# Side-chain replacements in a nanobody against a YbaY family lipoprotein

The target, from a Deinococcus YbaY family lipoprotein: MKIFSLFAATLLLGAAPTTQAQTVINGVTITKPGQKAAAPTRRTVPAFVDQNIPADWVDVRGRVATGSAGRTDLPAGSKVTVELRDITVPTAAKTLVSTTFPSASLPVSYQLVSSPRRFTSSGQYAVRVSVNNAAGKLIYSNTVQQLINPAAKRILADMRVSAP

The starting binder, a 120-residue nanobody: QVQLVESGGGLVQAGGSLRLSCAASGFTVSDNFIGWYRQAPGKQRELVAAIFPFQEPDYADFVEGRFTISRGNAKNTVYLQMNSLSVEDTAVYYCATVLRLGGSPSKQYWGQGTQVTVSS

Structure prediction before any mutation:
């Protein structure tokens, strides 16, 4: 039988009565079959659990939010773009990796992973966020540069955005 | 059983194109990291391109827009379309993934490789 397990089939029907091991990262719902949601630990960063990437790769995660408490609604068709950039030479800034996904609201969780060969010990690297409406107009971005240290390999970088 | 099988290599003239395939079994390609790597004689293995469930593909700088990584989820296969090939692209090409199976530590799994030879 090529059908997912009974547990997975139950999740597809949307009738599951219990807490699922689900997160939404870059607009994608991630559910691991047969895995129960872990009890939260103090200040747990869920995005670092059980994502299989090469051990020496850089993994940057966080939330994108405005300064407002709670939910910020976005216009229909809005997209969130998160970029890891090499800004060593400010006039020649370069996007190393990026993700773009639709969202109806903020906050959202993001993850970017990059090969260690992208980084040098003398380089400067930052996360940039832009939120564009359906017409492609910028409606939110981060106004404070968010530098990251790739040597840490596992990096939490929450991003605060505001209207331009 | 986790297995990765590369195909599509061969001899091609400079300026030509090849499409490599990485057929996977024992895991789902759409849920996982897949990287294409290459190793030329006397050189270290180097990343060419990577595809992820939730971000844009990552390409090595030397690709310079000539290669495209993609996946065919119905066939559980990852592709590397290689255009405008030059002699410097001559290498064995490998696909790889990283998986954590049965509570064991994460482990990188490699295919056997496929030879690409670009003649001038």
């Amino acid at each position: 039988m090529k059908i997912f397990s009974l547990f997975a089939a139950t999740l597809l029907l949307g009738a599951a009565p219990t807490t699922q091991a689900q997160t939404v990262i870059n607009g994608v719902t991630i559910t691991k079959p047969g895995q129960k949601a872990a009890a939260p630990t103090r200040r747990t960063v869920p995005a670092f659990v059980d994502q299989n990437i090469p051990a020496d790769w850089v993994d940057v995660r966080g939330r994108v939010a405005t300064g407002s408490a709670g939910r910020t609604d976005l216009p229909a068709g809005s997209k969130v773009t998160v970029e890891l950039r090499d800004i060593t030479v400010p006039t020649a800034a370069k996007t190393l990796v990026s993700t773009t996904f639709p969202s109806a609201s903020l906050p959202v969780s993001y993850q970017l992973v990059s090969s260690p060969r992208r980084f040098t010990s003398s380089g400067q690297y930052a996360v940039r966020v832009s939120v564009n409406n359906a017409a492609g107009k910028l409606i939110y971005s981060n106004t404070v540069q968010q530098l990251i240290n790739p040597a840490a390999k596992r990096i939490l970088a929450d991003m605060r955005v505001s209207a331009p | 059983q986790v297995q990765l099988v590369e195909s599509g290599g061969g001899l091609v003239q400079a300026g030509g194109s090849l499409r490599l395939s990485c057929a996977a079994s024992g895991f789902t390609v759409s849920d996982n990291f897949i990287g294409w790597y290459r190793q030329a004689p006397g050189k270290q293995r180097e990343l060419v391109a990577a595809i992820f469930p939730f971000q844009e593909p990552d390409y090595a700088d030397f690709v310079e827009g000539r290669f495209t990584i993609s996946r065919g989820n119905a066939k559980n296969t990852v592709y590397l379309q290689m255009n405008s090939l030059s002699v410097e692209d001559t290498a064995v090409y490998y696909c790889a993934t990283v998986l954590r199976l049965g509570g064991s530590p994460s482990k990188q799994y490699w295919g056997q490789g496929t030879q690409v030879t670009v003649s001038s």

The site had two main parts. Target Ile53, Pro54 and Trp57 formed a nonpolar patch, covered by binder residues including Phe33 of CDR1 and Val98 of CDR3. Nearby, CDR2 lay against the target strands carrying Ser98 and Val113, while binder Asp58 and Asp61 formed salt bridges with target Arg118.

Every structure and binding outcome here came from computation rather than experiment. Numbering is sequential along each chain and follows no antibody scheme. Each design was made from, and compared with, the best so far, called the reference.

## 1. Positions 33 and 98

The binder received glycine in place of Phe33 and aspartate in place of Val98. Phe33 had rested on target Pro54 and Trp57, and Val98 on target Asn52, Ile53 and Pro54. The complex was predicted to hold far less tightly than the starting one, which remained the reference. No reliable pose emerged. Lost nonpolar packing was a likely cause, although the effects of the two replacements could not be separated.

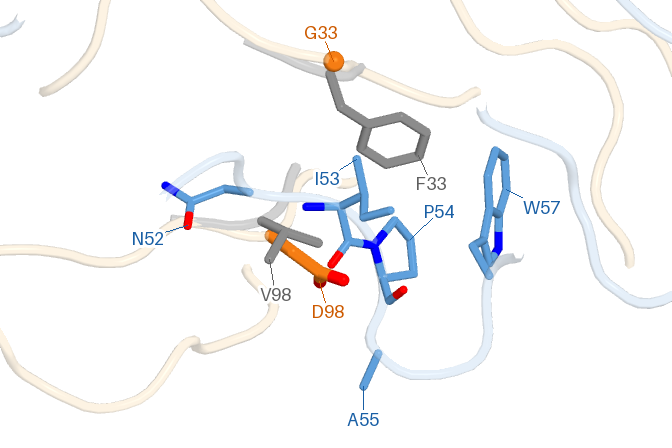
Glycine 33 and aspartate 98 (orange) overlaid on the earlier pose, with the old side chains in gray and target Ile53, Pro54 and Trp57 in blue. Throughout, dashed lines are the polar contacts of just the one model drawn; a bond that most other predictions lack is treated as absent in the text.

## 2. Position 33

Serine in place of Phe33 removed the ring that lay on target Pro54 and Trp57. This variant was modelled as a far weaker binder than the reference and could not be placed with confidence. A small polar side chain probably left the patch uncovered.

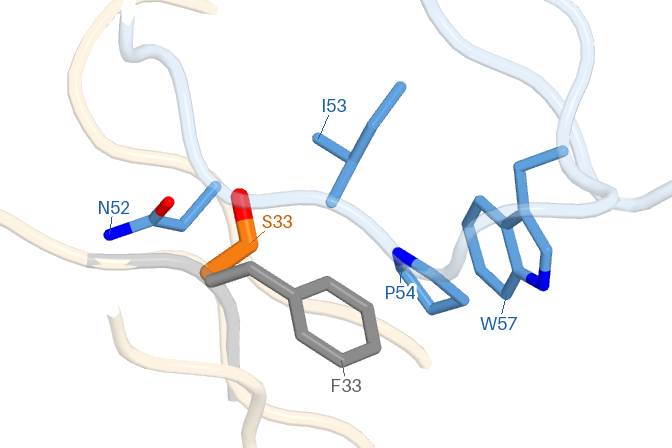
Serine in place of Phe33, overlaid on the earlier pose beside target Pro54 and Trp57.

## 3. Position 100

Glutamine in place of Arg100 altered a residue that only grazed target Asn52. Predicted binding stayed about level, and the reference was kept. Gln100 hydrogen-bonded to target Asn52 through its backbone, suggesting that the side chain mattered little.

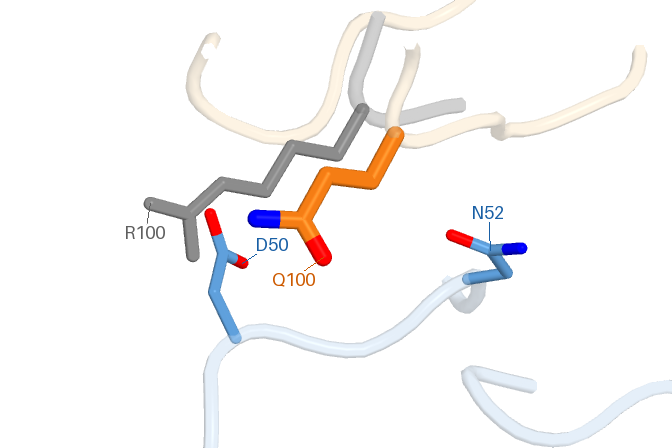
Glutamine in place of Arg100, with target Asp50 and Asn52.

## 4. Positions 106 and 107

This design had arginine in place of both Ser106, which brushed target Asn52, and Lys107, which had no lasting contact. The pair was expected to improve binding, and the design became the reference.

Arg106 packed against target Gln51 and hydrogen-bonded to the target backbone at Gln51 and Ile53, while Arg107 stayed free. Binder Asp58 also gained hydrogen bonds to target Ser114 and Ser115. Arginine's reach and hydrogen-bond donors suit exposed loop carbonyls, but neither replacement was tested alone.

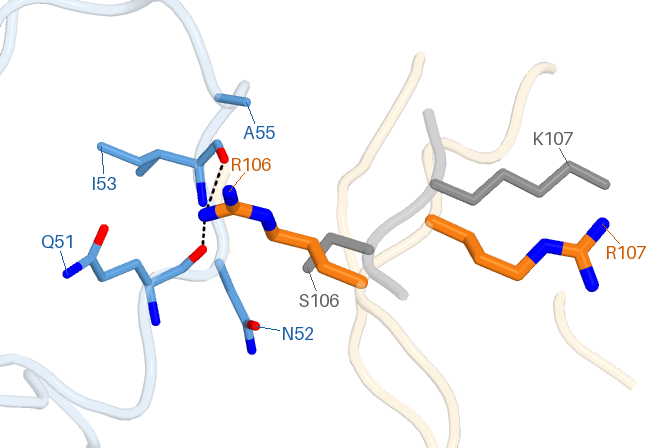
Arginines in place of Ser106 and Lys107, with target Gln51, Asn52 and Ile53.

## 5. Position 53

Alanine in place of Pro53 changed a CDR2 residue with no persistent target contact. The result was a weaker predicted binder than the reference. Ala53 made no steady contact either, but the pose shifted and binder Phe54 lost its backbone hydrogen bonds to target Asn26 and Thr99. Alanine may have supported the loop's shape less well.

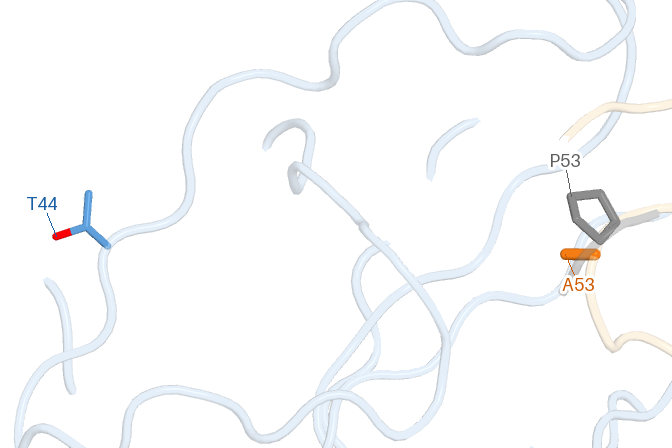
Alanine in place of Pro53, with target Thr44.

## 6. Position 30

Arginine was put in place of Ser30, which did not engage the target. The computed complex held about as tightly as the reference. Arg30 also found no steady partner, which probably explained the indifference.

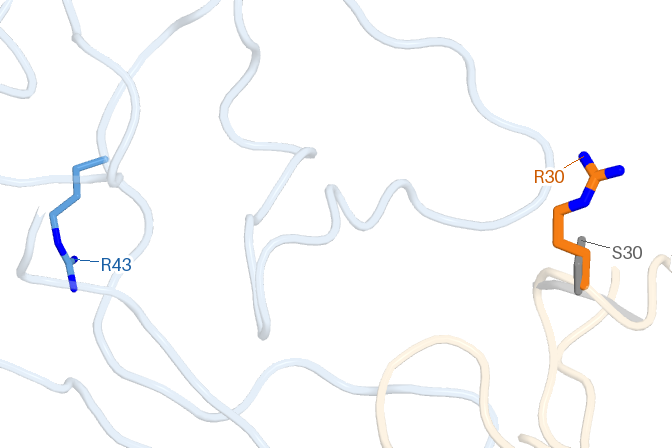
Arginine in place of Ser30, with target Arg43.

## 7. Position 33

Arginine in place of Phe33 put a long, charged side chain where the ring had met target Pro54 and Trp57. The variant was predicted to be a far weaker binder than the reference, with no dependable pose. Length evidently could not substitute for a nonpolar ring.

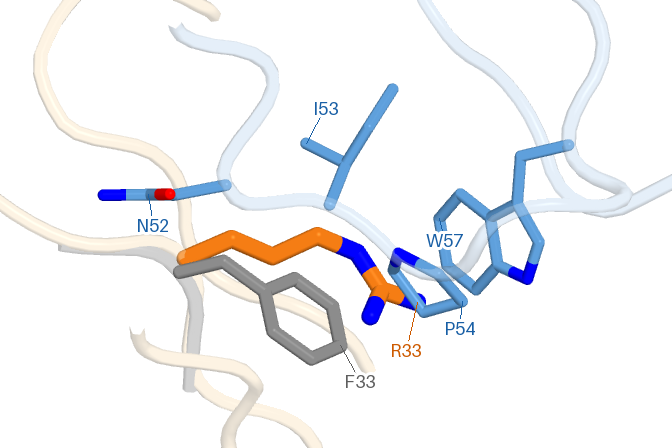
Arginine in place of Phe33, overlaid on the earlier pose beside target Pro54 and Trp57.

## 8. Positions 98 and 99

Leucine in place of Val98 came with asparagine in place of Leu99. Val98 had contacted target Asn52, Ile53 and Pro54, whereas Leu99 scarcely reached Asn52. Modelled binding dropped. Leu98 lacked the contact with target Ile53, and Asn99 had no steady partner. Valine may have fitted the loop better, though either replacement could have been responsible.

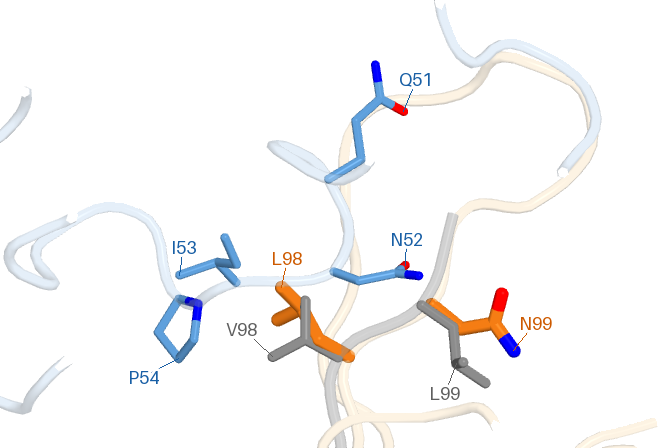
Leucine in place of Val98 and asparagine in place of Leu99, with target Gln51 to Pro54.

## 9. Position 52

Leucine in place of Phe52 exchanged a ring that touched target Trp57 and Val113. The replacement was expected to improve binding and was carried forward. Leu52 kept only the Val113 contact, so the contacts did not explain the gain. The smaller side chain may have eased crowding.

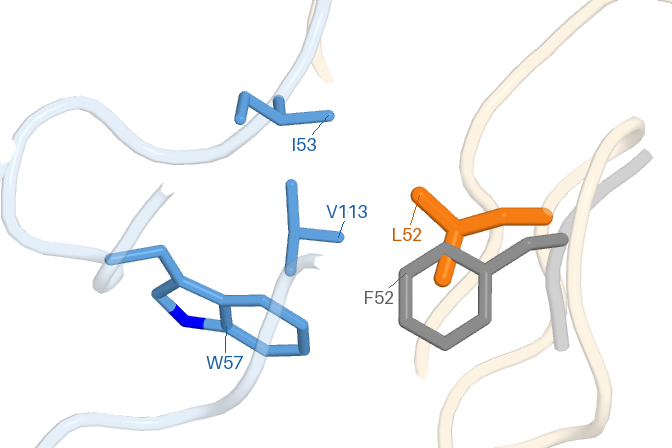
Leucine in place of Phe52, with target Ile53, Trp57 and Val113.

## 10. Positions 33 and 100

Isoleucine in place of Phe33 was combined with lysine in place of Arg100. Phe33 had covered target Pro54 and Trp57, while Arg100 by now had a salt bridge to target Asp50 and a backbone hydrogen bond to target Asn52. The prediction was a far weaker binder than the reference.

Ile33 touched target Ile53 and Trp57 but not Pro54, and Lys100 lacked the salt bridge. Design 2 made the missing ring a plausible cause, without excluding a part for lysine.

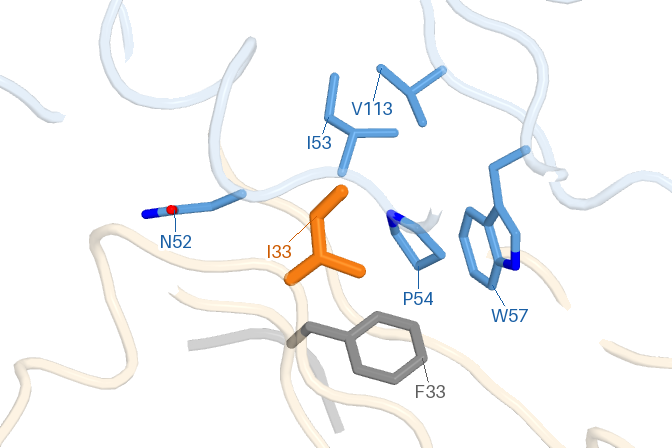
Isoleucine in place of Phe33, with target Ile53, Pro54 and Trp57.

## 11. Position 57

Valine was put in place of Pro57, which lightly touched target Val97. The complex was predicted to hold less tightly than the reference. Val57 made no steady contact, and binder Phe54 and Asp58 lost hydrogen bonds to target Asn26 and Ser114, respectively. Proline's restricted backbone probably helped position its neighbours.

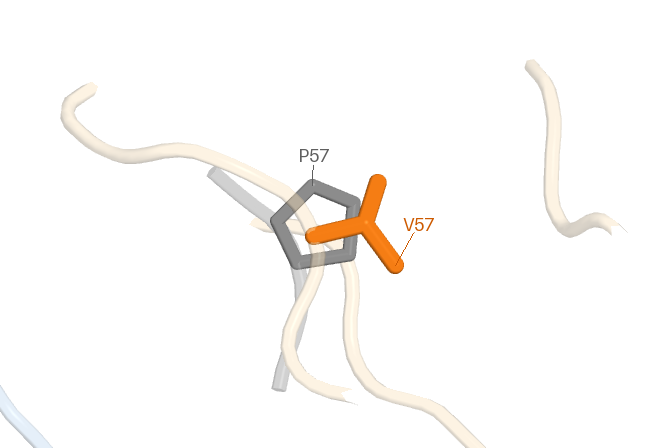
Valine in place of Pro57, with no target residue near enough to draw.

## 12. Positions 54 and 55

This design had histidine in place of Phe54 and tyrosine in place of Gln55. Phe54 had made backbone hydrogen bonds to target Asn26 and Thr99. Gln55 had lain against target Leu112 and Val113, bonding to the latter's backbone. The variant was computed to be a far weaker binder than the reference.

The pose moved, leaving His54 skimming target Lys2 and Ile3 and Tyr55 bonded to the backbone of target Gln111. Binder Glu56 lost its backbone pairing with target Ser98, suggesting that CDR2 had slipped out of register.

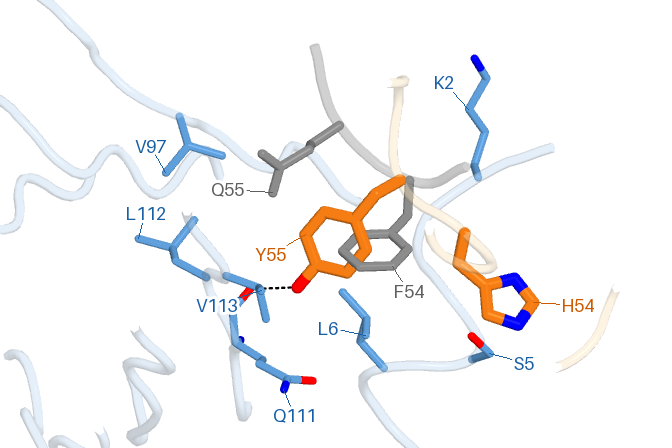
Histidine in place of Phe54 and tyrosine in place of Gln55, with target Lys2, Gln111 and Val113.

## 13. Position 100

Glutamine in place of Arg100 was tried again, now that the arginine paired with target Asp50 and bonded to target Asn52. Predicted binding stayed roughly level. Gln100 merely brushed Asn52, so the salt bridge appeared dispensable, perhaps offset by a new bond from binder Arg106 to the backbone of target Asp50.

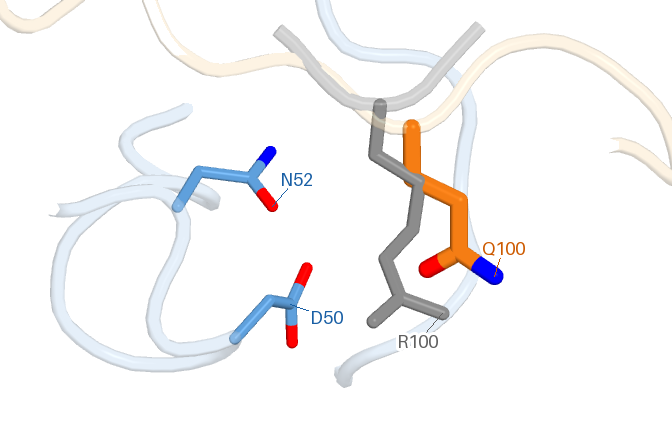
Glutamine in place of Arg100, beside target Asp50 and Asn52.

## 14. Position 56

Leucine was put in place of Glu56, which lay against target Ser98 and paired with it backbone to backbone. The replacement was expected to weaken binding greatly. The backbone bond survived, but the packing did not. Leucine probably suited this polar strand edge poorly.

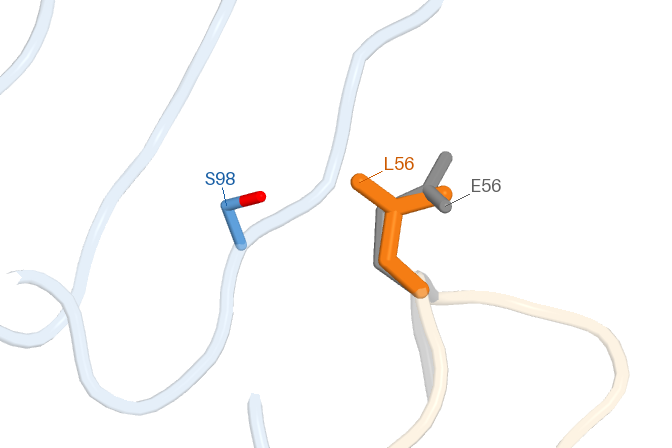
Leucine in place of Glu56, with target Ser98.

## 15. Position 56

Threonine in place of Glu56 changed the same partner of target Ser98. It gave a stronger predicted binder, which became the reference.

Thr56 kept the backbone pairing and added a side-chain hydrogen bond to the backbone of Ser98. Threonine favors extended conformations and holds its hydroxyl near the main chain, both likely advantages beside a strand. Binder Asp31 also gained contact with target Pro46, and binder Asp58 with target Trp57.

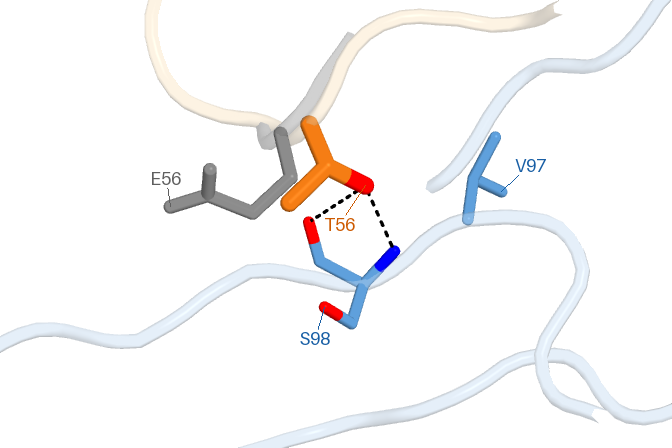
Threonine in place of Glu56, with target Val97 and Ser98.

## 16. Position 31

Threonine was put in place of Asp31, which rested on target Pro46. The modelled complex held about as tightly as the reference. Thr31 lost that contact, which had presumably contributed little.

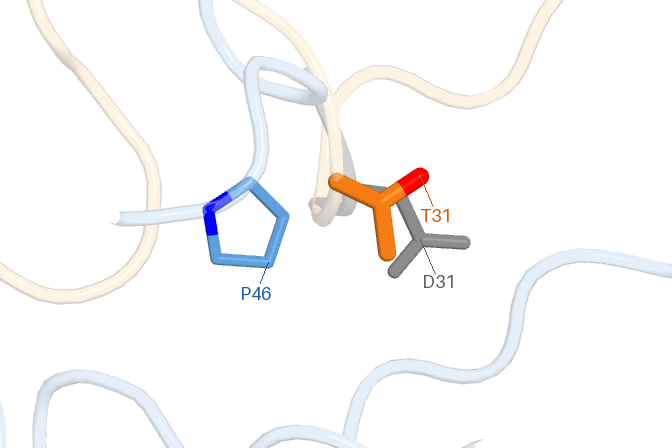
Threonine in place of Asp31, with target Pro46.

## 17. Position 53

Tryptophan was put in place of Pro53, which now touched target Phe48. In predicted binding, the variant was much like the reference. Trp53 met target Ile53, and its neighbours traded some contacts for others. New packing may have compensated for losing proline, as it had not with alanine.

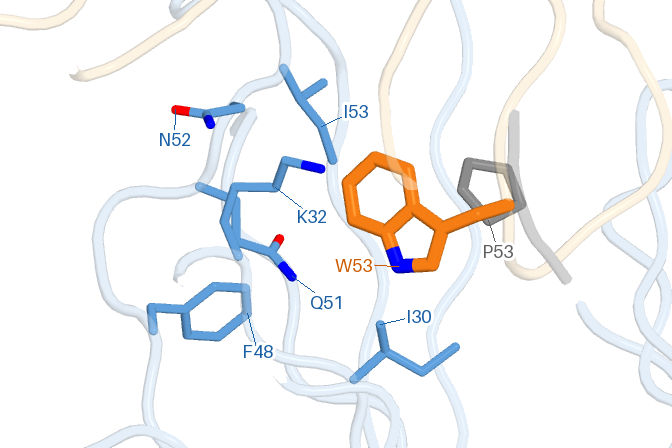
Tryptophan in place of Pro53, with target Phe48 and Ile53.

## 18. Position 56

Histidine in place of Thr56 removed the hydroxyl bonded to the backbone of target Ser98. Computed binding dropped sharply. His56 kept the backbone pairing, contacted target Ser98 and Thr99 and hydrogen-bonded to target Thr100, but binder Asp31, Pro53 and Asp58 all lost packing. The ring may have gained its contacts at the expense of the wider fit.

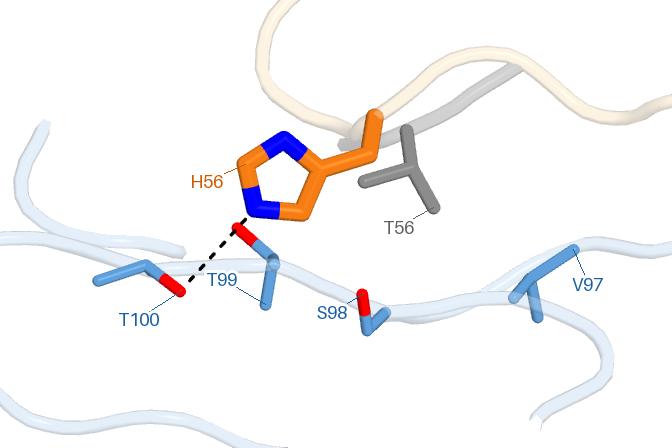
Histidine in place of Thr56, with target Val97 to Thr100.

## The final design and the target's preferences

Design 15 was the best overall and was predicted to bind far more strongly than the start. It carried leucine in place of Phe52, threonine in place of Glu56, and arginine in place of both Ser106 and Lys107.

Its sequence: QVQLVESGGGLVQAGGSLRLSCAASGFTVSDNFIGWYRQAPGKQRELVAAILPFQTPDYADFVEGRFTISRGNAKNTVYLQMNSLSVEDTAVYYCATVLRLGGSPRRQYWGQGTQVTVSS

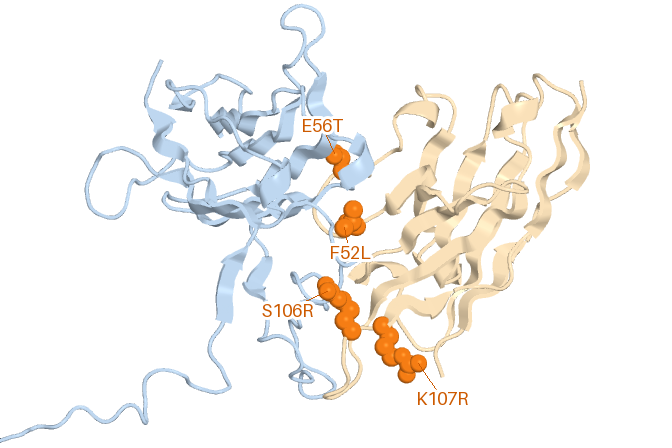
The final complex, with the target pale blue, the binder pale orange and the side chains changed from the start as orange spheres.

Over target Ile53, Pro54 and Trp57, the predictions favored phenylalanine at binder position 33, supported by valine at 98. Along the target strands, they favored a CDR2 with leucine at 52, a small hydroxyl-bearing threonine at 56 and proline at 57, with Phe54 and Gln55 retained. Binder Asp58 and Asp61 supplied acidic partners for target Arg118, and Asp61 for target Lys94 as well. Arginines at binder positions 106 and 107 were favored as a pair, although only Arg106 reached the target.

Binder positions 30, 31 and 100 tolerated the single replacements tried, and 53 accepted tryptophan but not alanine. The changes to avoid, by these predictions, were removing the ring at 33, placing leucine or histidine at 56, and disturbing the CDR2 backbone hydrogen bonds to the target.